Biochemist: The target is a DUF7736 domain-containing protein, and its sequence is: MTSSRKEFPMATVLTVVTGTFLVPLQQVQDLVQHMTGGPVPPHLIRQASRACRDYLREQYGWMAGVSLNPDEEDSAKWLAYWEKERGATMGVPVMPQGRFVIADPIAEFAKAGGFGGDQ

The starting nanobody, numbered sequentially along its chain, is: QVQLVESGGGLVQPGGSLRLSCAASGFTFSDYDMIWVRQAPGKGPEWIAYITNAGEPYRDDSTKGRFTISRDNAKNTLYLQMTSLKPEDTALYYCARHKGDDDGDIYRGPGTQVTVSS

Predicted starting complex, target first:
């Protein structure tokens, strides 16, 4: 496979993997736009992140056992552990075409309401 | 029960400014992210600004920083400050709410018309 990997901070990757924010949403946006191969508007970031999570867990077996409960764990120490074990950054692949199908509810606005208002 | 009501649209000359407001009722406003979406005649809807429930703003690059989204959770109101308006900004502007963790939970108001013309 031709390399399309790009380096991302482990904190950003593990935010996607766990669903617990260790970084701002904009940094999650950067990762999911890379993985999906196209623009991801902010209202679609969490949808894209869930698809990316599933893909990452398929590609990297060690991620299957990775979880974070911020109510019971010190997030900074948890992150430092994983950075030591797996690196401060990692190369992240682009997902295959068609692996993520966007369900944009704004596109549904146009179909349901048309121009000029909602009923 | 849920209502979003946009206001502040109108006719304005190129280079002008408008401030759109969106009054929310019937739900806990501070639990939702909010979106401004516009639809010009003959075009599909496009998001133009998004703000999280915590107040983190996002803007589409197409407006080149001319539009600023803000919210006042105490007043259940969303705002869009538009400046340096151009004829291509002519559109129906919708306010919408979005529960960020729920892909299908989007609700929009009826919109307010903005017309930029000499």
């Amino acid at each position: 496979m031709t390399s399309s990997r790009k380096e991302f901070p482990m904190a950003t990757v593990l935010t996607v993997v766990t669903g617990t924010f260790l970084v701002p949403l904009q940094q999650v946006q950067d990762l999911v736009q890379h993985m999906t191969g196209g623009p991801v508007p902010p209202h679609l970031i969490r949808q894209a992140s869930r698809a990316c999570r599933d893909y990452l867990r398929e590609q990297y077996g060690w991620m299957a056992g990775v979880s974070l409960n911020p109510d019971e764990e010190d997030s900074a120490k948890w992150l430092a552990y994983w950075e030591k074990e797996r690196g401060a950054t990692m190369g992240v692949p682009v997902m295959p075409q068609g692996r993520f199908v966007i369900a944009d509810p704004i596109a549904e606005f146009a179909k349901a309401g048309g121009f000029g208002g909602d009923q | 029960q849920v209502q979003l009501v946009e206001s502040g649209g109108g006719l304005v000359q190129p280079g002008g400014s408008l401030r759109l407001s969106c009054a929310a009722s019937g739900f806990t406003f501070s639990d939702y992210d909010m979106i401004w979406v516009r639809q010009a005649p003959g075009k599909g809807p496009e998001w133009i600004a998004y703000i999280t429930n915590a107040g983190e703003p996002y803007r589409d690059d197409s407006t080149k920083g001319r539009f600023t989204i803000s919210r006042d959770n105490a007043k259940n109101t969303l705002y869009l400050q538009m400046t340096s308006l151009k004829p291509e900004d002519t559109a129906l502007y919708y306010c919408a709410r979005h529960k960020g963790d729920d892909d299908g939970d989007i609700y929009r108001g009826p919109g307010t018309q903005v017309t930029v013309s000499s």

Structural biologist: Every structure and binding verdict here comes from computation rather than measurement.

Biochemist: The first candidate carries Y50F, P57Y and D103R. Binder Y50 rests against target P42 and H43, P57 has no stable partner, and D103 touches target Q47 and forms a salt bridge with R50. Would these edits strengthen the binder's grip?

Structural biologist: No, the predicted grip weakens, so the starting design remains the baseline. F50 keeps the same partners, Y57 finds none, and R103 only grazes target P105. Replacing an acid with arginine near target R50 may be the cost, but the edits aren't separated.

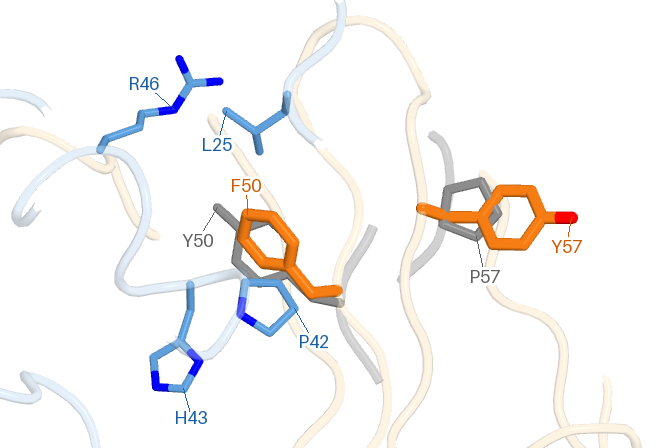
Y50F and P57Y, with old side chains in gray, new ones in orange, and target L25, P42, H43 and R46 in blue. Only one of the repeated predictions is pictured each time, with dashes for its possible hydrogen bonds; only those that persist from model to model count as bonds in the text.

Biochemist: Would Y50Q with D103N make the binder better? They replace the same ring on target P42 and H43 and the same acid beside R50.

Structural biologist: Probably not; it looks far worse, and the binder can't be placed reliably. Losing both an aromatic surface and a charge could explain that, though there are no contacts to inspect.

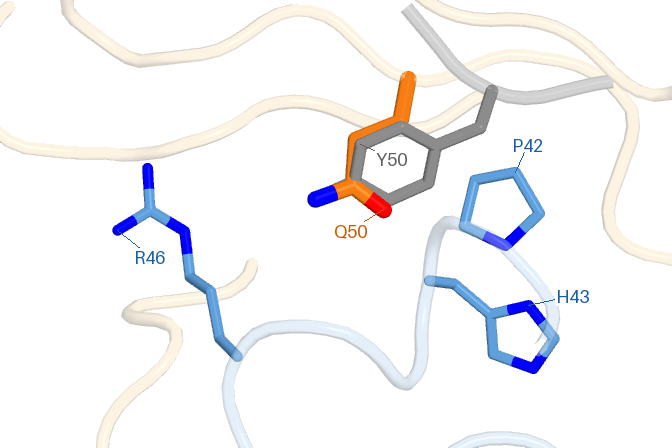
Y50Q beside target P42, H43 and R46.

Biochemist: Binder D33 forms a salt bridge with target R46, I35 touches target I106, and Y50 covers target P42 and H43. How does a candidate with D33S, I35Y and Y50E stack up against the baseline?

Structural biologist: Far behind it in predicted binding, again with no trustworthy bound arrangement. Removing the acid at 33, adding bulk at 35 and burying a charge at 50 are all plausible causes.

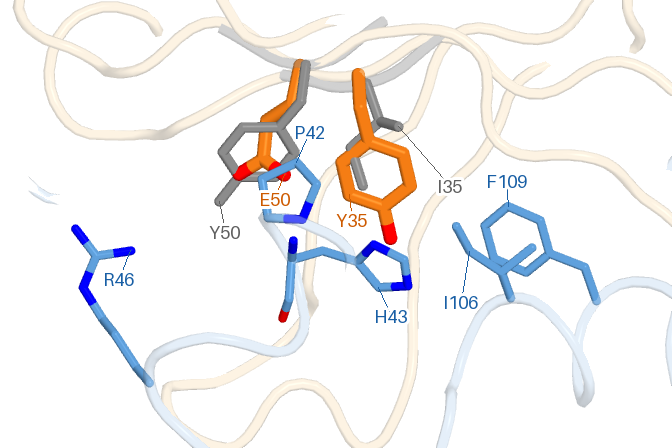
Y50E and I35Y laid onto the baseline's pose, with target P42, H43, R46, I106 and F109.

Biochemist: Would P57I, H98P and G100D tighten the grip? Binder P57 has no regular contact, H98 leans on target H43, and G100 brushes target R46.

Structural biologist: No, modelled binding stays roughly where it was, and the edits aren't kept. None of the new residues holds a contact. The binder shifts, its D103 leaves target Q47 and R50, and its R108 gains a hydrogen bond to the backbone of target F109. The gain may offset the losses.

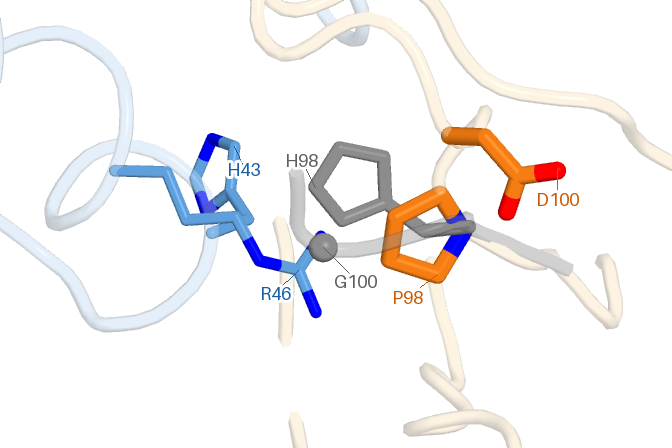
H98P and G100D near target H43 and R46.

Biochemist: Take H98L, D102E and I106L, all in CDR3. H98 touches target H43, D102 has no stable partner, and the binder's I106 lies against target P105 and F109. Would that be an improvement?

Structural biologist: Probably, yes, and this becomes the baseline. L98 now meets target P105, L106 adds target I106 to its partners, and E102 stays free. Binder D101 also reaches target R46 and makes a backbone hydrogen bond to R50, while binder D103 meets target A103. The leucines plausibly suit this hydrophobic target helix, though no single edit can be credited.

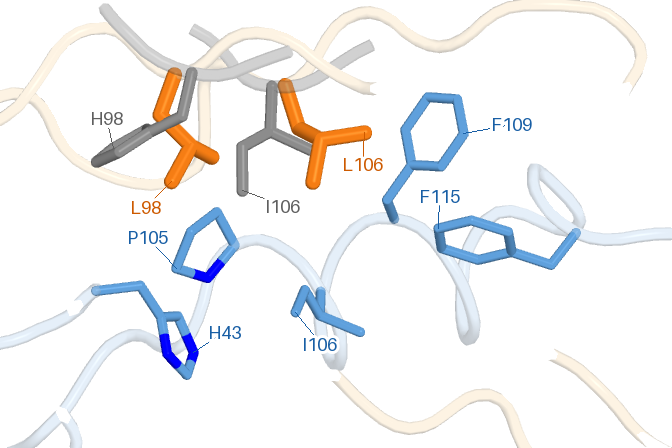
I106L and H98L among target H43, P105, I106, F109 and F115.

Biochemist: How does D33Q alone compare? It changes the CDR1 aspartate that pairs with target R46.

Structural biologist: It falls behind the baseline in predicted binding. Q33 only skims R46, and binder D103 loses target A103. Glutamine can form hydrogen bonds but has no charge, which suggests that the salt bridge itself matters.

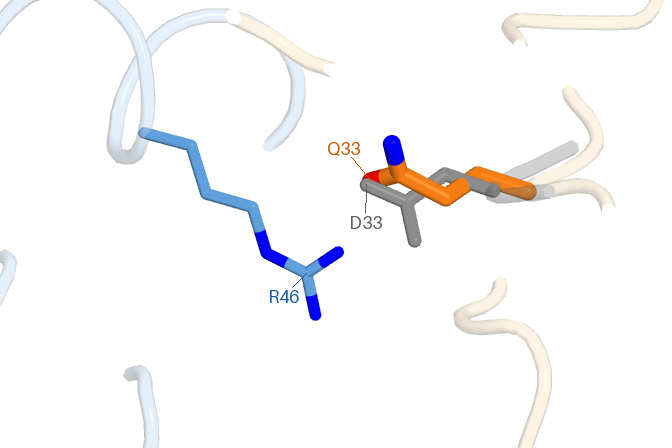
D33Q opposite target R46.

Biochemist: In CDR2, Y58 sits against target L25, Q26 and P42 and hydrogen-bonds to the Q26 backbone. Would Y58L strengthen the hold?

Structural biologist: No, the hold is predicted to weaken. L58 keeps those neighbors without the hydrogen bond, while binder D103 loses target A103 and L106 loses target P105. Leucine may fill this site less well than a broad, flat ring.

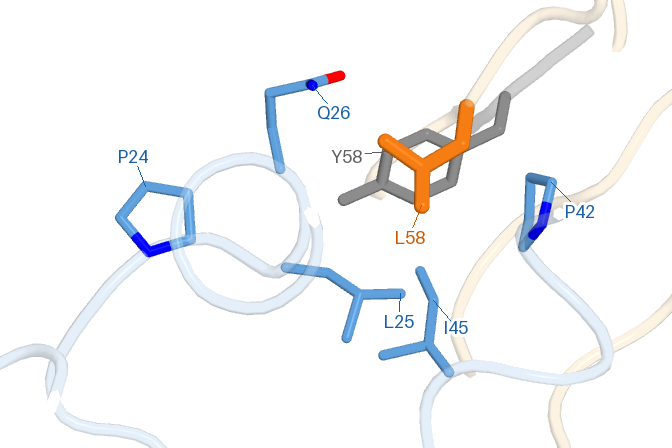
Y58L with target P24, L25, Q26, P42 and I45.

Biochemist: Would Y50H with L106F make a better binder? In this baseline, Y50 touches target L25, P42 and H43, and L106 touches target P105, I106 and F109.

Structural biologist: Probably not; it looks much worse. H50 stays on target P42 and hydrogen-bonds to its backbone, but gives up L25 and H43. F106 keeps its partners and adds target F115. The smaller, more polar histidine may cover its patch poorly, or phenylalanine may crowd the helix; the pair doesn't tell us which.

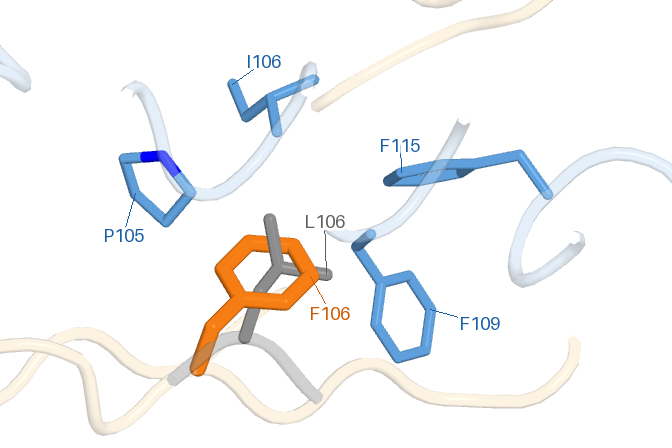
L106F amid target P105, I106, F109 and F115.

Biochemist: Y58F removes the hydroxyl from the tyrosine that lies on target L25, Q26 and P42 and bonds to the Q26 backbone. Where does that stand against the baseline?

Structural biologist: Ahead of it in computed binding, so F58 is carried forward. The ring keeps its neighbors and adds target I45. Its hydrogen bond is gone, but binder E56 now bonds to the Q26 backbone, and binder T52 meets target L25. Taken with the leucine result, this suggests the site values the ring and can spare the hydroxyl.

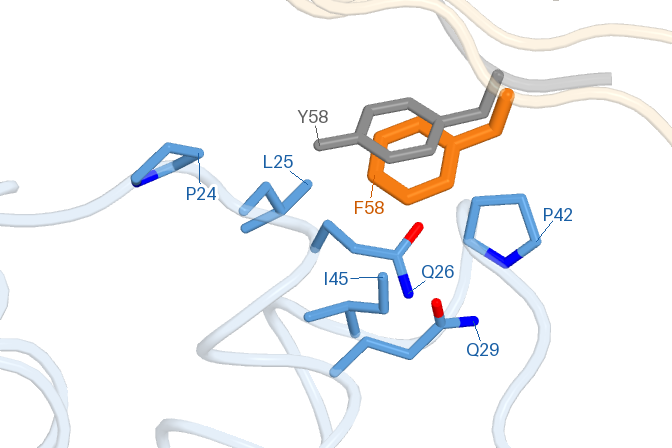
Y58F with target P24, L25, Q26, Q29, P42 and I45.

Biochemist: Binder E56 now lies along target P24 and L25 and hydrogen-bonds to the backbone of L25 and Q26. Would E56N improve the grip?

Structural biologist: No, the modelled grip loosens. N56 makes only a hydrogen bond to target Q26, and binder T52 slips off target L25. Asparagine is shorter and neutral, so it probably can't engage that backbone as glutamate does.

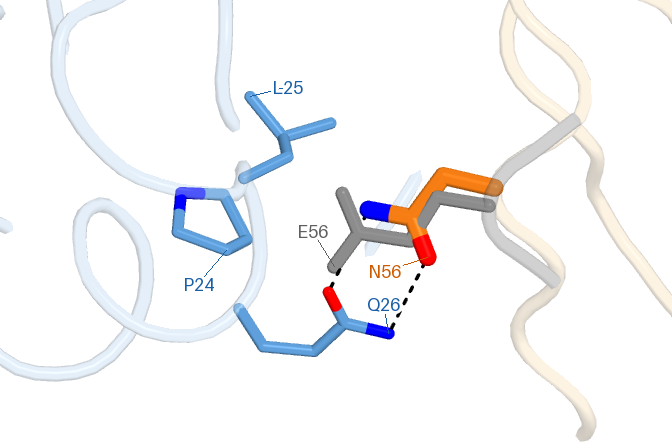
E56N beside target P24, L25 and Q26.

Biochemist: Would D33W with D103W help? D33 has its salt bridge to target R46, while D103 by now only brushes target Q47, R50 and A103.

Structural biologist: Probably not; it looks far worse, and no dependable complex emerges. Losing the R46 pairing is a likely contributor, given D33Q, and the bulky tryptophans may also be hard to accommodate.

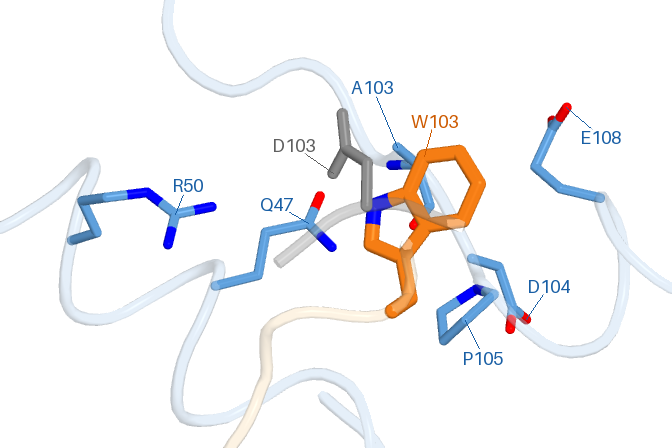
D103W laid onto the baseline's pose, near target Q47, R50, A103 and P105.

Biochemist: How does D33T with N53Q measure up? Both binder positions face target R46, D33 through its salt bridge and N53 with a glancing touch.

Structural biologist: Well behind the baseline, by prediction. Neither new residue keeps a stable contact. CDR2 also resettles, with T52 losing target L25 and F58 trading target I45 for Q29. Leaving R46 without its acid fits every loss involving position 33, although N53Q may contribute.

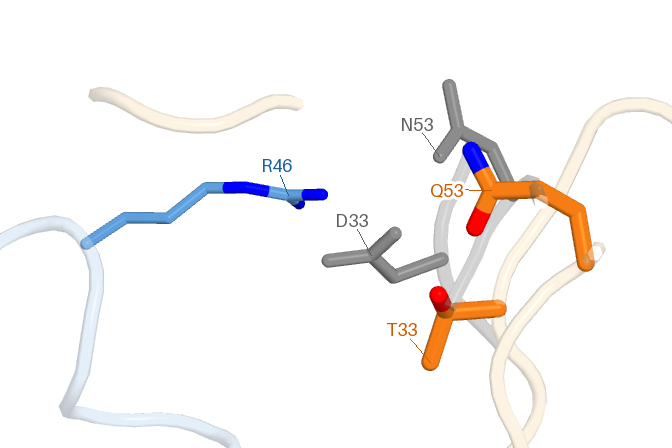
D33T and N53Q around target R46.

Biochemist: Would F58V strengthen binding? The binder's phenylalanine contacts target L25, Q26, P42 and I45.

Structural biologist: No, expected binding drops sharply. V58 still touches L25, Q26 and P42 but misses I45, and binder Q39 loses a hydrogen bond to the backbone of target G116. A short, branched side chain seems to underfill the space the ring occupies.

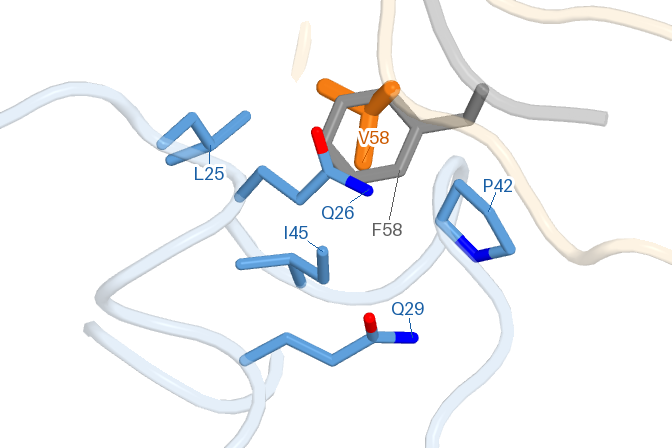
F58V with target L25, Q26, Q29, P42 and I45.

Biochemist: Neither G104 nor D105 in CDR3 has a lasting contact with the target. Would G104L with D105G make the binder better?

Structural biologist: Probably, yes, and both edits join the baseline. L104 settles against target A103, and G105 lightly touches target P105. Some contacts go: binder I35 with target H43, Q39 with target G116, and L106 with target P105. The leucine may add useful hydrophobic contact while the glycine lets the loop adjust, but the contacts alone don't fully explain the gain.

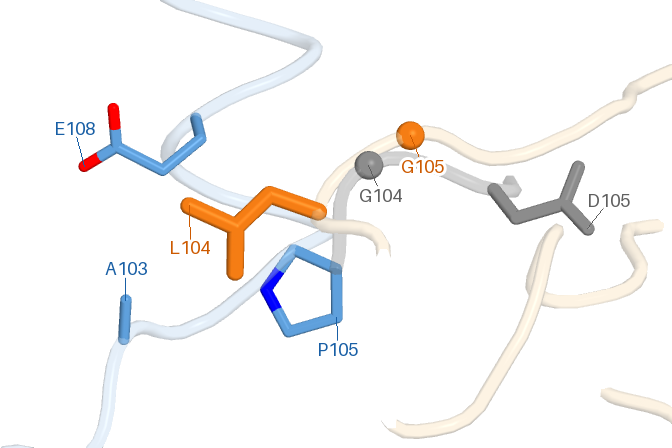
G104L and D105G near target A103, P105 and E108.

Biochemist: How does a candidate with Y50V, F58L and G105I compare? Y50 covers target P42 and H43, F58 meets target L25, Q26, P42 and I45, and G105 grazes target P105.

Structural biologist: It is predicted to trail the baseline by a wide margin, with no reliable placement on the target. Removing both rings around target P42 probably undermines that patch, and isoleucine could also restrict the CDR3 loop.

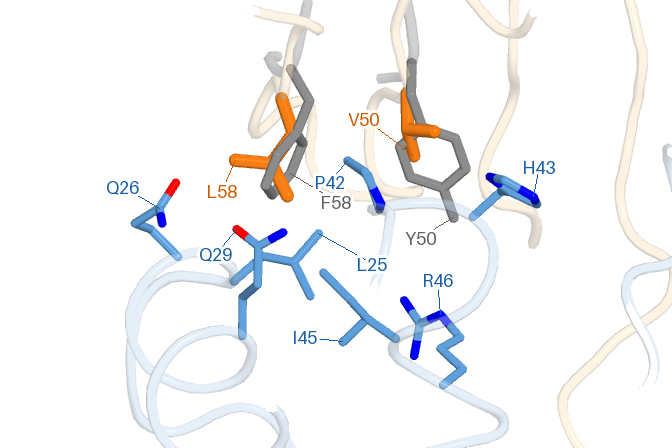
F58L and Y50V with target L25, Q26, P42, H43 and I45.

Biochemist: Would E56N strengthen the grip now that CDR3 has changed? E56 still touches target P24 and L25 and bonds to the backbone of L25 and Q26.

Structural biologist: No, the predicted grip weakens again. N56 hydrogen-bonds to target Q26, and the backbone of binder P57 now does too. That apparently doesn't make up for glutamate's reach to P24 and L25.

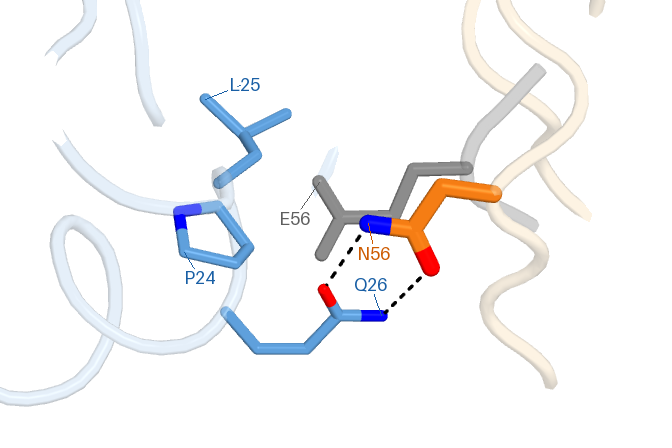
E56N with target P24, L25 and Q26.

Biochemist: Would E56G make a better binder? It removes the side chain that runs along target P24, L25 and Q26.

Structural biologist: Probably not; it looks far worse. G56 scarcely reaches target Q26, although binder F58 picks up target Q29. The drop is larger than with asparagine, plausibly because glycine offers no side-chain hydrogen bond and may loosen the loop.

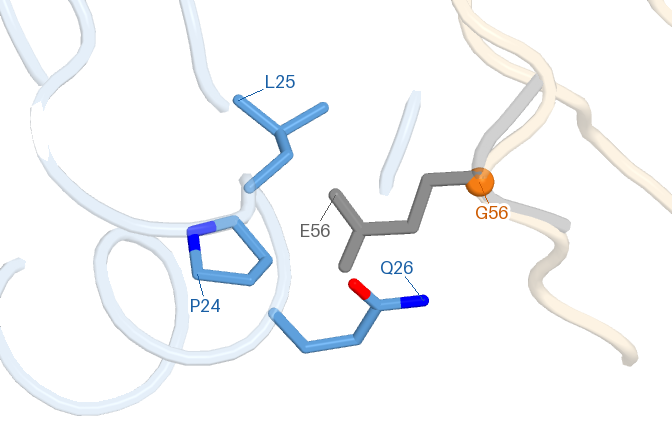
E56G next to target P24, L25 and Q26.

Biochemist: Which design comes out best overall?

Structural biologist: The one carrying Y58F, H98L, D102E, G104L, D105G and I106L. Its predicted binding is far better than the starting design's, and its interface is modelled with confidence.

Its sequence is: QVQLVESGGGLVQPGGSLRLSCAASGFTFSDYDMIWVRQAPGKGPEWIAYITNAGEPFRDDSTKGRFTISRDNAKNTLYLQMTSLKPEDTALYYCARLKGDEDLGLYRGPGTQVTVSS

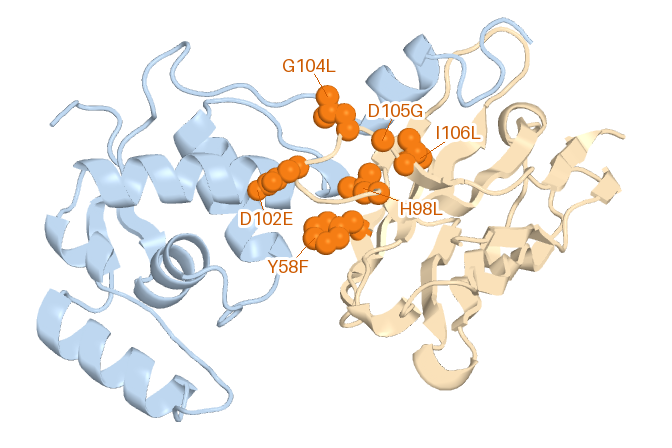
The whole final complex, with the target in pale blue, the binder in pale orange, and side chains that differ from the start as orange spheres.

Biochemist: So what does this target want from a binder?

Structural biologist: The predictions favor aromatic rings around target P42, supplied by binder W47, Y50 and F58. Position 58 is the clearest case: phenylalanine beats tyrosine, while leucine and valine fall short. They also favor glutamate at 56, long enough to reach the backbone of target L25 and Q26, and aspartate at 33 opposite target R46. Binder D101 makes a similar salt bridge with target R50 in the final model.

The target's stretch from A103 to F115 appears to want hydrophobic partners. Binder leucines at 98, 104 and 106 provide them, though each arrives alongside other edits. Framework V37, P45, Y94 and R108 also lie against that surface but, like W47, are never varied.

The predictions argue against removing the acid at 33, shortening 56 or giving up the ring at 58. Tyrosine is also the safer choice at 50: every candidate replacing it fares worse, although none changes it alone.